# Designing a nanobody against GlcG

The target is the GlcG protein from Nitratireductor: MNSVTNIDLETTIRLLGLCAERAGEIGVAMSFSVVDTAGHPVAIHRMDGAGWATLGFAQGKATAAAAMRMPSADLGTRWKDFPALTTAATVLNNGHFVPLPGGFPLKVDGVVVGAIGASGGTGAQDADACLTGIAKLGGLDPQQ

The starting nanobody, numbered sequentially along its chain: EVQLVESGGGLVQAGGSLRLSCVASGINIGTSLMAWYRQPPGNERDWVATIYGDITAYADSVKGRFTVSRDNAKNTLYLQMNSLEPEDTATYYCWDYDNSIWGQGTLVTVSS

Predicted starting complex, target first:
Amino acid sequence: MNSVTNIDLETTIRLLGLCAERAGEIGVAMSFSVVDTAGHPVAIHRMDGAGWATLGFAQGKATAAAAMRMPSADLGTRWKDFPALTTAATVLNNGHFVPLPGGFPLKVDGVVVGAIGASGGTGAQDADACLTGIAKLGGLDPQQ
Amino acid sequence: EVQLVESGGGLVQAGGSLRLSCVASGINIGTSLMAWYRQPPGNERDWVATIYGDITAYADSVKGRFTVSRDNAKNTLYLQMNSLEPEDTATYYCWDYDNSIWGQGTLVTVSS
Repeated sequence: MNSVTNIDLETTIRLLGLCAERAGEIGVAMSFSVVDTAGHPVAIHRMDGAGWATLGFAQGKATAAAAMRMPSADLGTRWKDFPALTTAATVLNNGHFVPLPGGFPLKVDGVVVGAIGASGGTGAQDADACLTGIAKLGGLDPQQ
Repeated sequence: EVQLVESGGGLVQAGGSLRLSCVASGINIGTSLMAWYRQPPGNERDWVATIYGDITAYADSVKGRFTVSRDNAKNTLYLQMNSLEPEDTATYYCWDYDNSIWGQGTLVTVSS
């Protein structure tokens, strides 16, 4: 028997709102995607003015972070000399695998419960929006 | 094992300043998402500030008065608190996102 904890919809909506607020403070319209531990979409936000292609990139960054349980930028660095791995992962995940800055695992007590991805700004802006939203949420599970 | 230890809290008069420290072990704070929170007496824990790499952000109530920073060589996170007000009275916690670890907290009391 194996149990898996996934982020719920209520927490996801709160997180997406906080990320979008931060993107607004930065002055960049972004898309955000949150996936569960299996890479299934939980919710997606596309801010008004974000380019339509940004949603696919946000989902691909989220999926990469969930699949590998690490930031999508770190995965890109890890695989920089092995482009065949990125290609294979993209094919095996139906095109949803983008190992570029802006995707982060979501954790509770050090355990991954999903991932978030963002696109629409620079890699640094995408990361800022995700990480600041996560911090504003008070950590997904403050000390109990 | 990851540990976070806050210090620098105390009693200060309104308008004064304090600098809080959070010494980390078991992680590299230069590559971690770190934050400061505070819990006012009888209230819920509130987000204060975030730092990750060069990215910093602040709650509206502290913007312009508080500055988060770090010293990678000492593996220490700081919160510089200026122009303190009685409403800043709280136990202040540092937080490490990757491991979901909190420090024990340090009490700041701002008298009028």

All structures and binding outcomes here are computed predictions, not laboratory measurements.

## CDR1 and CDR2 at the target's helices

Q: The nanobody's L33, in CDR1, rests against target L131, while A57, in CDR2, grazes target R22 and T132. What does L33Q+A57F do?

A: This candidate is expected to be a much weaker binder than its parent, the starting design. No reliable binding pose emerges. Glutamine may suit a hydrophobic contact poorly, or phenylalanine may be too bulky, but the pair cannot be separated.

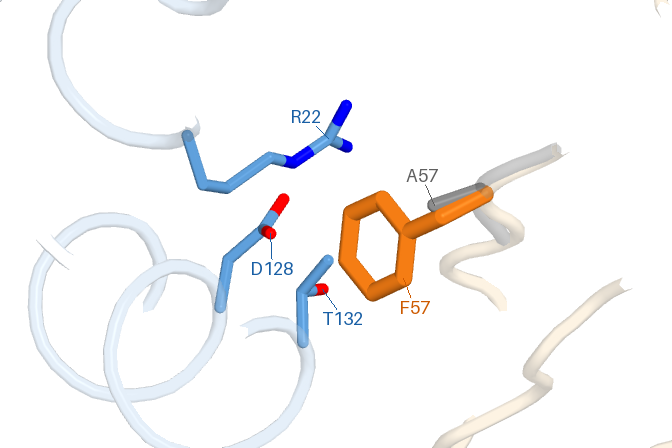
A57F laid onto the parent's pose near R22, D128 and T132, with the old side chain gray, the new one orange and target residues blue. Throughout, dashed lines are the polar contacts of just the one model drawn; a bond that most other predictions lack is treated as absent in the text.

## CDR3 and the target's edge around K107

Q: In CDR3, S100 lies against target D109 and hydrogen bonds to its backbone. How does S100Y fare?

A: The substitution is predicted to impair binding. Tyrosine still touches D109, but the hydrogen bond is gone, probably because its hydroxyl sits much farther from the main chain than serine's.

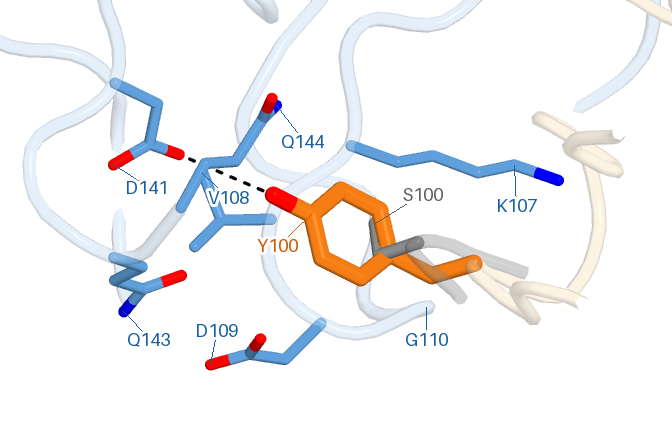
S100Y beside target V108, D109 and G110.

Q: CDR3's Y97 hydrogen bonds to the backbone of target P105 and K107 and leans on I134, while S100 holds D109. What about Y97P+S100E?

A: Binding is predicted to be severely impaired, and the nanobody has no trustworthy placement. Proline could distort the loop, while glutamate brings a negative charge toward the target's aspartate. Either might be responsible.

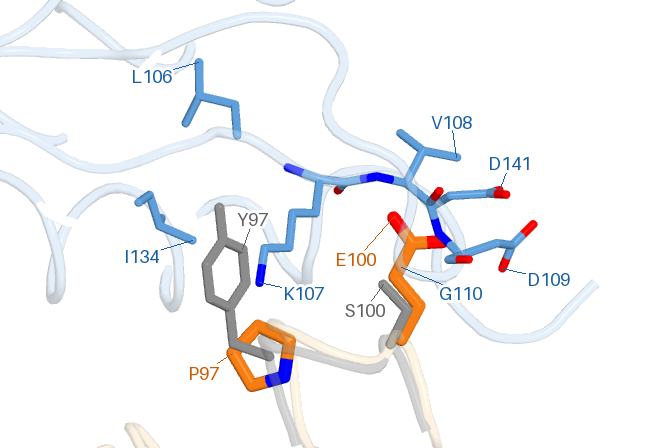
Y97P+S100E laid onto the parent's pose near target K107, D109 and I134.

Q: Also in CDR3, W95 contacts target A135, and D98 forms a salt bridge with target K107. What happens with W95R+D98F?

A: A far weaker binder is expected, again without a dependable pose. Phenylalanine cannot replace the salt bridge, and arginine puts a charge where a ring met a nonpolar surface. Both are plausible costs.

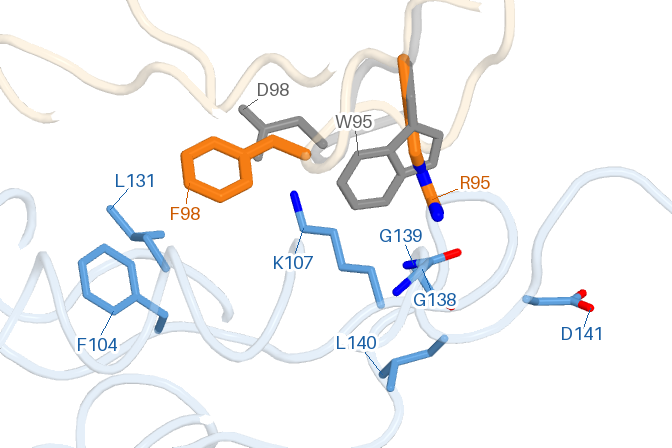
W95R+D98F laid onto the parent's pose near target K107, L131 and G138.

Q: The nanobody's Y97 reaches the target's P105 and K107 backbone, along with I134. What does Y97N do alone?

A: It is predicted to improve binding, and this candidate becomes the parent. Asparagine gives up those hydrogen bonds and only brushes target K107, I134, A135 and G138. Meanwhile, the nanobody's D98 gains a close contact with K107, and W95 loses its contact with A135. The smaller residue may let CDR3 settle better against the target.

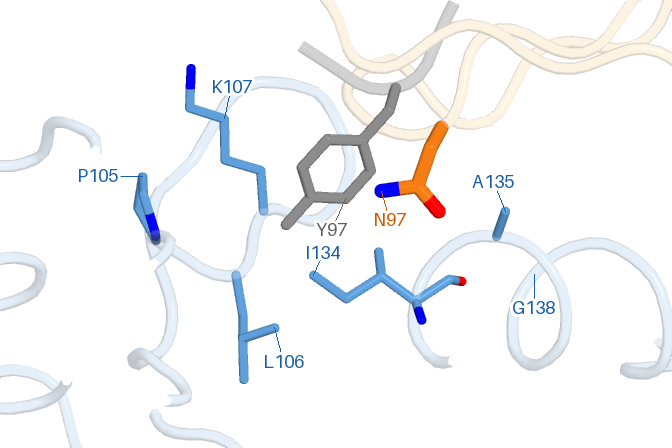
Y97N among target P105, K107, I134 and A135.

## CDR2 and the surface around L131

Q: CDR2's Y52 covers target P71, F104 and L131, and S100 now only skims target V108 and D109. How does Y52N+S100R compare?

A: The pair is expected to make a weaker binder. N52 keeps only L131, and R100 makes glancing contacts with no salt bridge to D109. The nanobody's W102 also leaves target Q144. A small polar residue probably covers the hydrophobic patch poorly, though the arginine may share the blame.

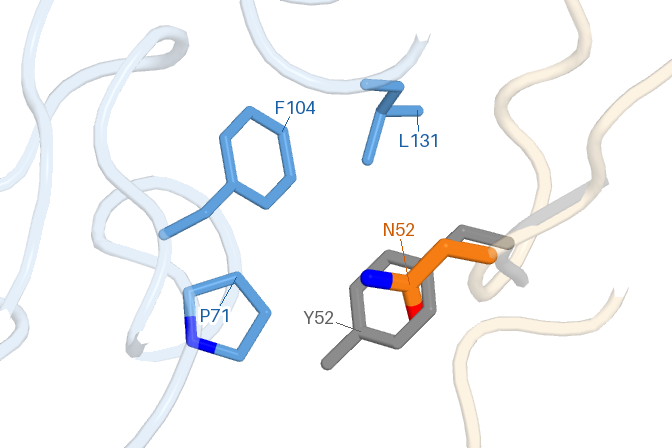
Y52N facing target P71, F104 and L131.

Q: In CDR2, T50 sits against target A135, and the backbone of Y58 hydrogen bonds to target R22. What comes of T50V+Y58S?

A: This candidate is expected to be a stronger binder, and both substitutions carry forward. V50 touches L131 as well as A135, while S58 keeps the R22 bond, which needs no particular side chain. Valine swaps threonine's hydroxyl for a methyl group, plausibly a better match for this nonpolar spot, although its contribution is not isolated.

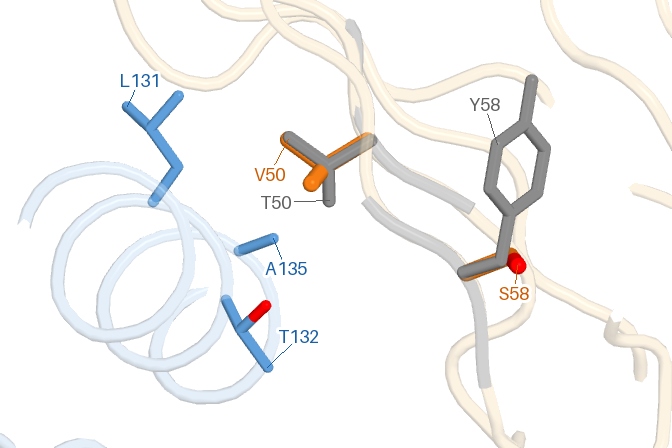
T50V+Y58S, with target L131, T132 and A135.

Q: CDR1's A35 lightly touches target A135, and S100 bonds to the target's D109 backbone in this parent. What is the effect of A35I+S100N?

A: Together they are predicted to impair binding. I35 presses against A135, and N100 both touches and hydrogen bonds to D109. Framework residues Y37 and W47 gain contacts too, but V50 loses A135. Isoleucine may crowd out the valine, so added contacts need not mean a better fit.

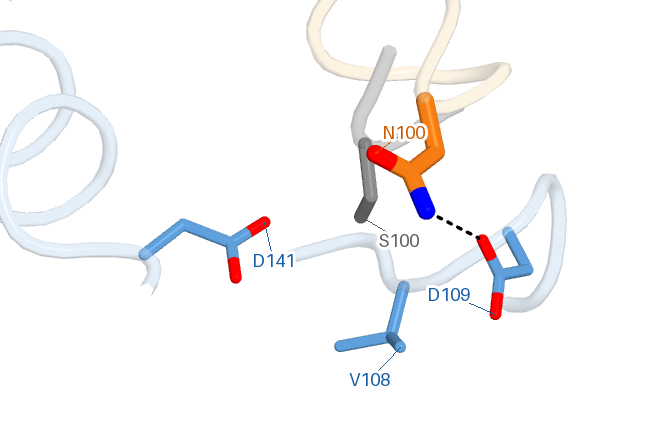
S100N near target V108, D109 and D141.

## The margins of the interface

Q: Neither N28 nor G30 in CDR1 makes lasting contact with the target. What does N28T+G30A do?

A: Predicted binding is essentially unchanged, and the parent stays. The new residues also remain clear of the target, which probably explains why they matter so little.

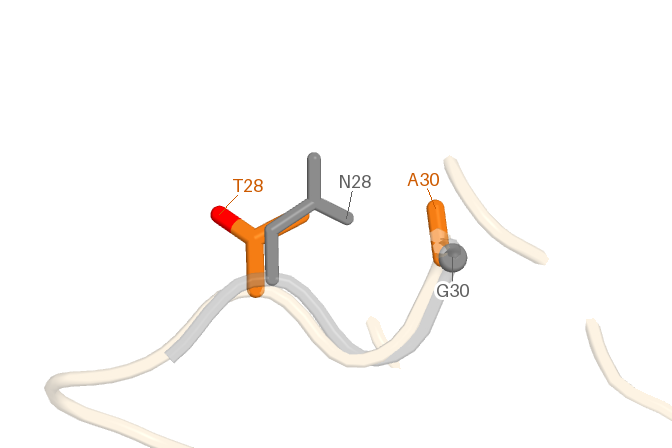
N28T+G30A, with no target residue close enough to draw.

Q: The nanobody's A57 sits at the fringe of target R22, D128 and T132, while S100 bonds to the D109 backbone. How does A57Y+S100E fare?

A: It is expected to be a much weaker binder, with no convincing pose. An aromatic residue at 57 and glutamate at 100 have each accompanied this result before. Crowding and charge repulsion are reasonable suspects, but neither substitution has been tried alone.

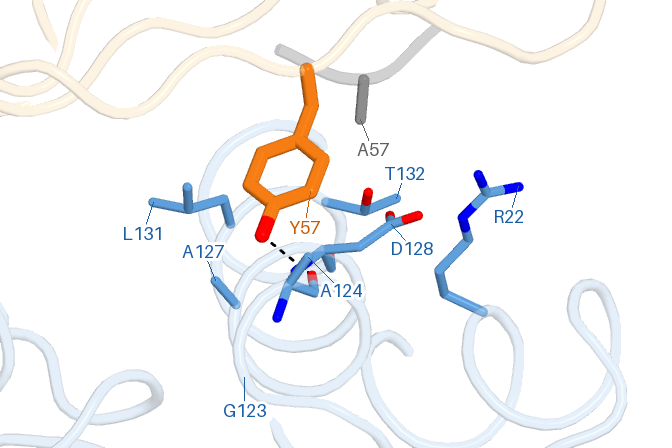
A57Y near target R22, D128 and T132.

Q: V50 contacts target L131 and A135, and CDR3's N99 just reaches target D109 and G110. What about V50T+N99D?

A: The candidate is predicted to impair binding. Both positions keep their contacts, but the framework's Y37 loses a hydrogen bond to the backbone of target G139. A hydroxyl returning to a nonpolar spot, or a new negative charge near D109, could account for the decline.

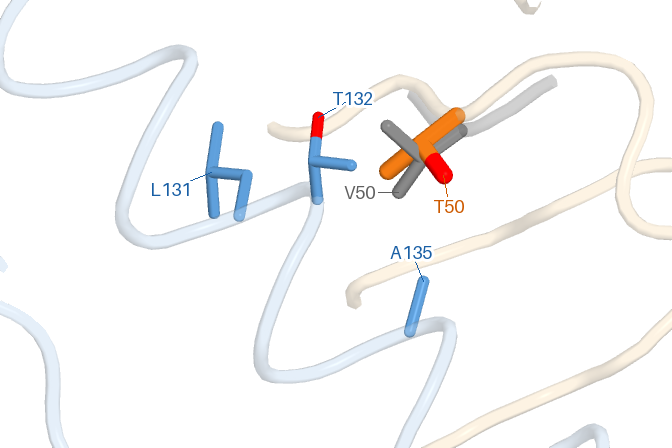
V50T against target L131, T132 and A135.

## The helix face and neighboring F104

Q: The nanobody's L33 now nestles against target L131, I134 and A135, while N97 brushes K107, I134 and G138. What happens with L33F+N97D?

A: A far weaker binder is expected. F33 keeps L131 and I134 but misses A135, and D97 forms no salt bridge with K107. V50 loses both L131 and A135, and Y37 loses its G139 bond. The larger ring may prop the nanobody away from the helix, and aspartate may be uncomfortable beside I134.

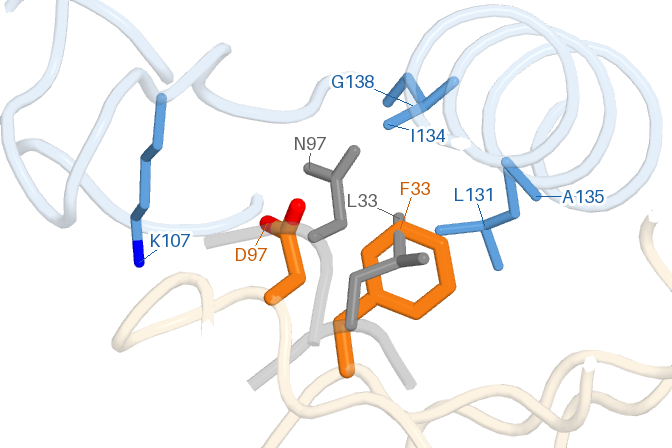
L33F+N97D near target K107, L131, I134 and A135.

Q: L33 meets that same helical patch, and the backbone of S58 bonds to target R22. What does L33F+S58Y do?

A: It is predicted to impair binding. Y58 preserves the R22 bond, but F33 again misses A135. V50 loses L131 and Y37 loses G139, although Y37 picks up target G138 and W47 picks up A135. Similar losses in both L33F candidates suggest that phenylalanine fits poorly here, though each carries another substitution.

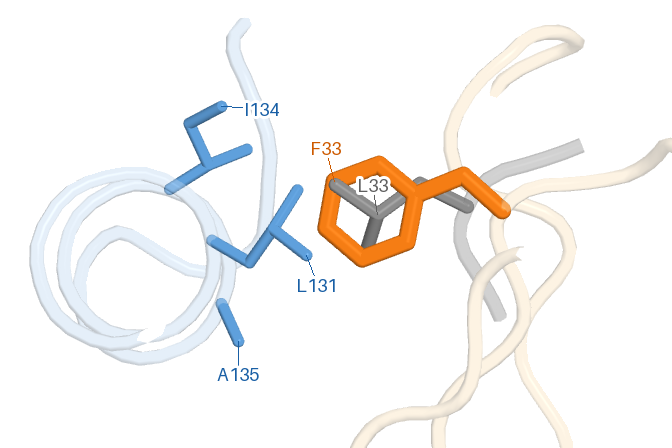
L33F against target L131, I134 and A135.

Q: CDR2's Y52 spans target P71, F104 and L131, while its neighbor G53 has no consistent target contact. How does Y52L+G53E compare?

A: This pair is predicted to improve binding and becomes the new parent. L52 retains F104 and L131 but releases P71, E53 lies near the like-charged target D74, and Y37 loses its G139 bond. These contacts do not explain the gain. Leucine does preserve the hydrophobic character that asparagine lacked, so that may matter more at 52 than having a ring.

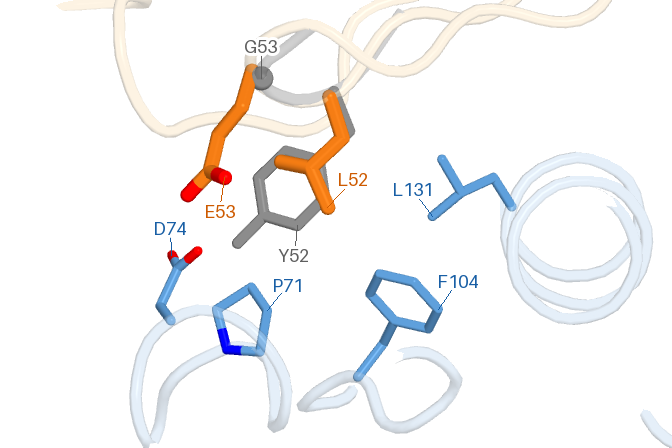
Y52L+G53E with target P71, D74, F104 and L131.

## The contacts at K107, D109 and A135

Q: The nanobody's D98 lies against target K107, forms a salt bridge with it, and makes backbone-to-backbone hydrogen bonds with D109 and G110. What does D98R do?

A: D98R is expected to be a much weaker binder, and no reliable pose is found. Reversing the charge likely turns attraction to K107 into repulsion. The earlier D98F candidate also lost its pose, consistent with aspartate anchoring this loop.

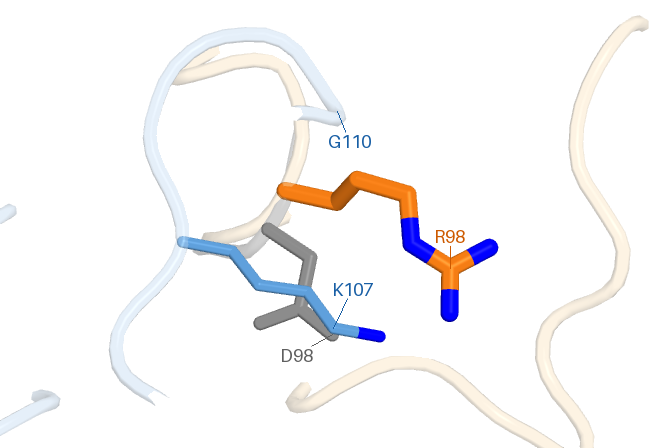
D98R laid onto the parent's pose near target K107 and G110.

Q: V50 rests on target L131 and A135, and S100 hydrogen bonds to target D109. What comes of V50P+S100A?

A: Binding is predicted to be strongly impaired. P50 keeps both contacts, but A100 has no hydroxyl and lets go of the target. L33 loses A135, even as Y37 regains its G139 bond and L52 reaches P71. Proline may strain the nanobody's backbone, and the missing D109 bond may add to the cost.

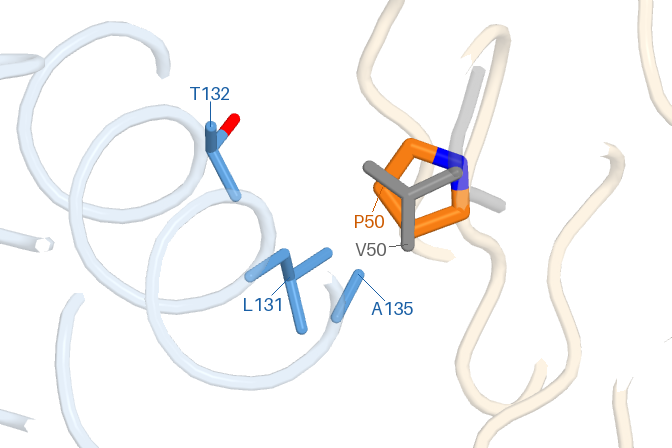
V50P beside target L131, T132 and A135.

## What the predictions favor at GlcG

The best design carries T50V+Y52L+G53E+Y58S+Y97N. It has a confidently modelled interface and is expected to be a much stronger binder than the start.

Its sequence is: EVQLVESGGGLVQAGGSLRLSCVASGINIGTSLMAWYRQPPGNERDWVAVILEDITASADSVKGRFTVSRDNAKNTLYLQMNSLEPEDTATYYCWDNDNSIWGQGTLVTVSS

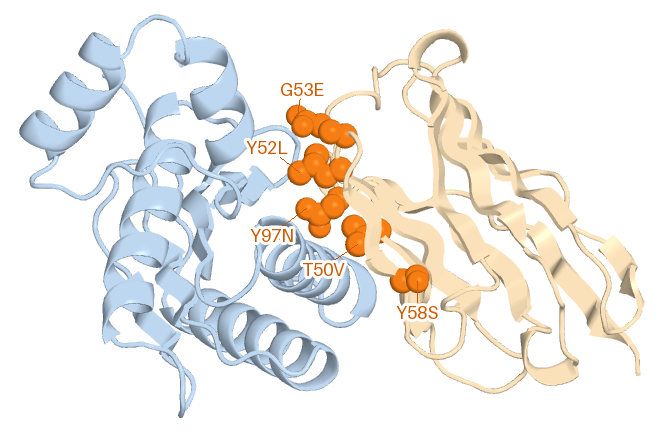
The final complex, with the target pale blue, the nanobody pale orange and the substituted side chains shown as orange spheres.

The predictions favor medium-sized aliphatic side chains over the target's hydrophobic patch of F104, L131, I134 and A135. The nanobody supplies L33, V50 and L52, with I55 alongside on A127 and L131. Farther along, its aromatic Y37, W95 and W102 cover the stretch from A135 to G139. At target R22, the nanobody offers packing from W47, a backbone hydrogen bond from S58 and a salt bridge from D60.

In CDR3, the predictions favor aspartate at 98 to pair with target K107, serine at 100 to bond with D109, and asparagine over tyrosine at 97. Only the preference at 97 and the rejection of D98R and S100Y rest on single substitutions.

Those two substitutions are therefore the clearest to avoid. With less certainty, the predictions also disfavor aromatic bulk at 33 or 57, polar replacements at 33, 50 or 52, proline at 50 or 97, and extra negative charge at 97, 99 or 100.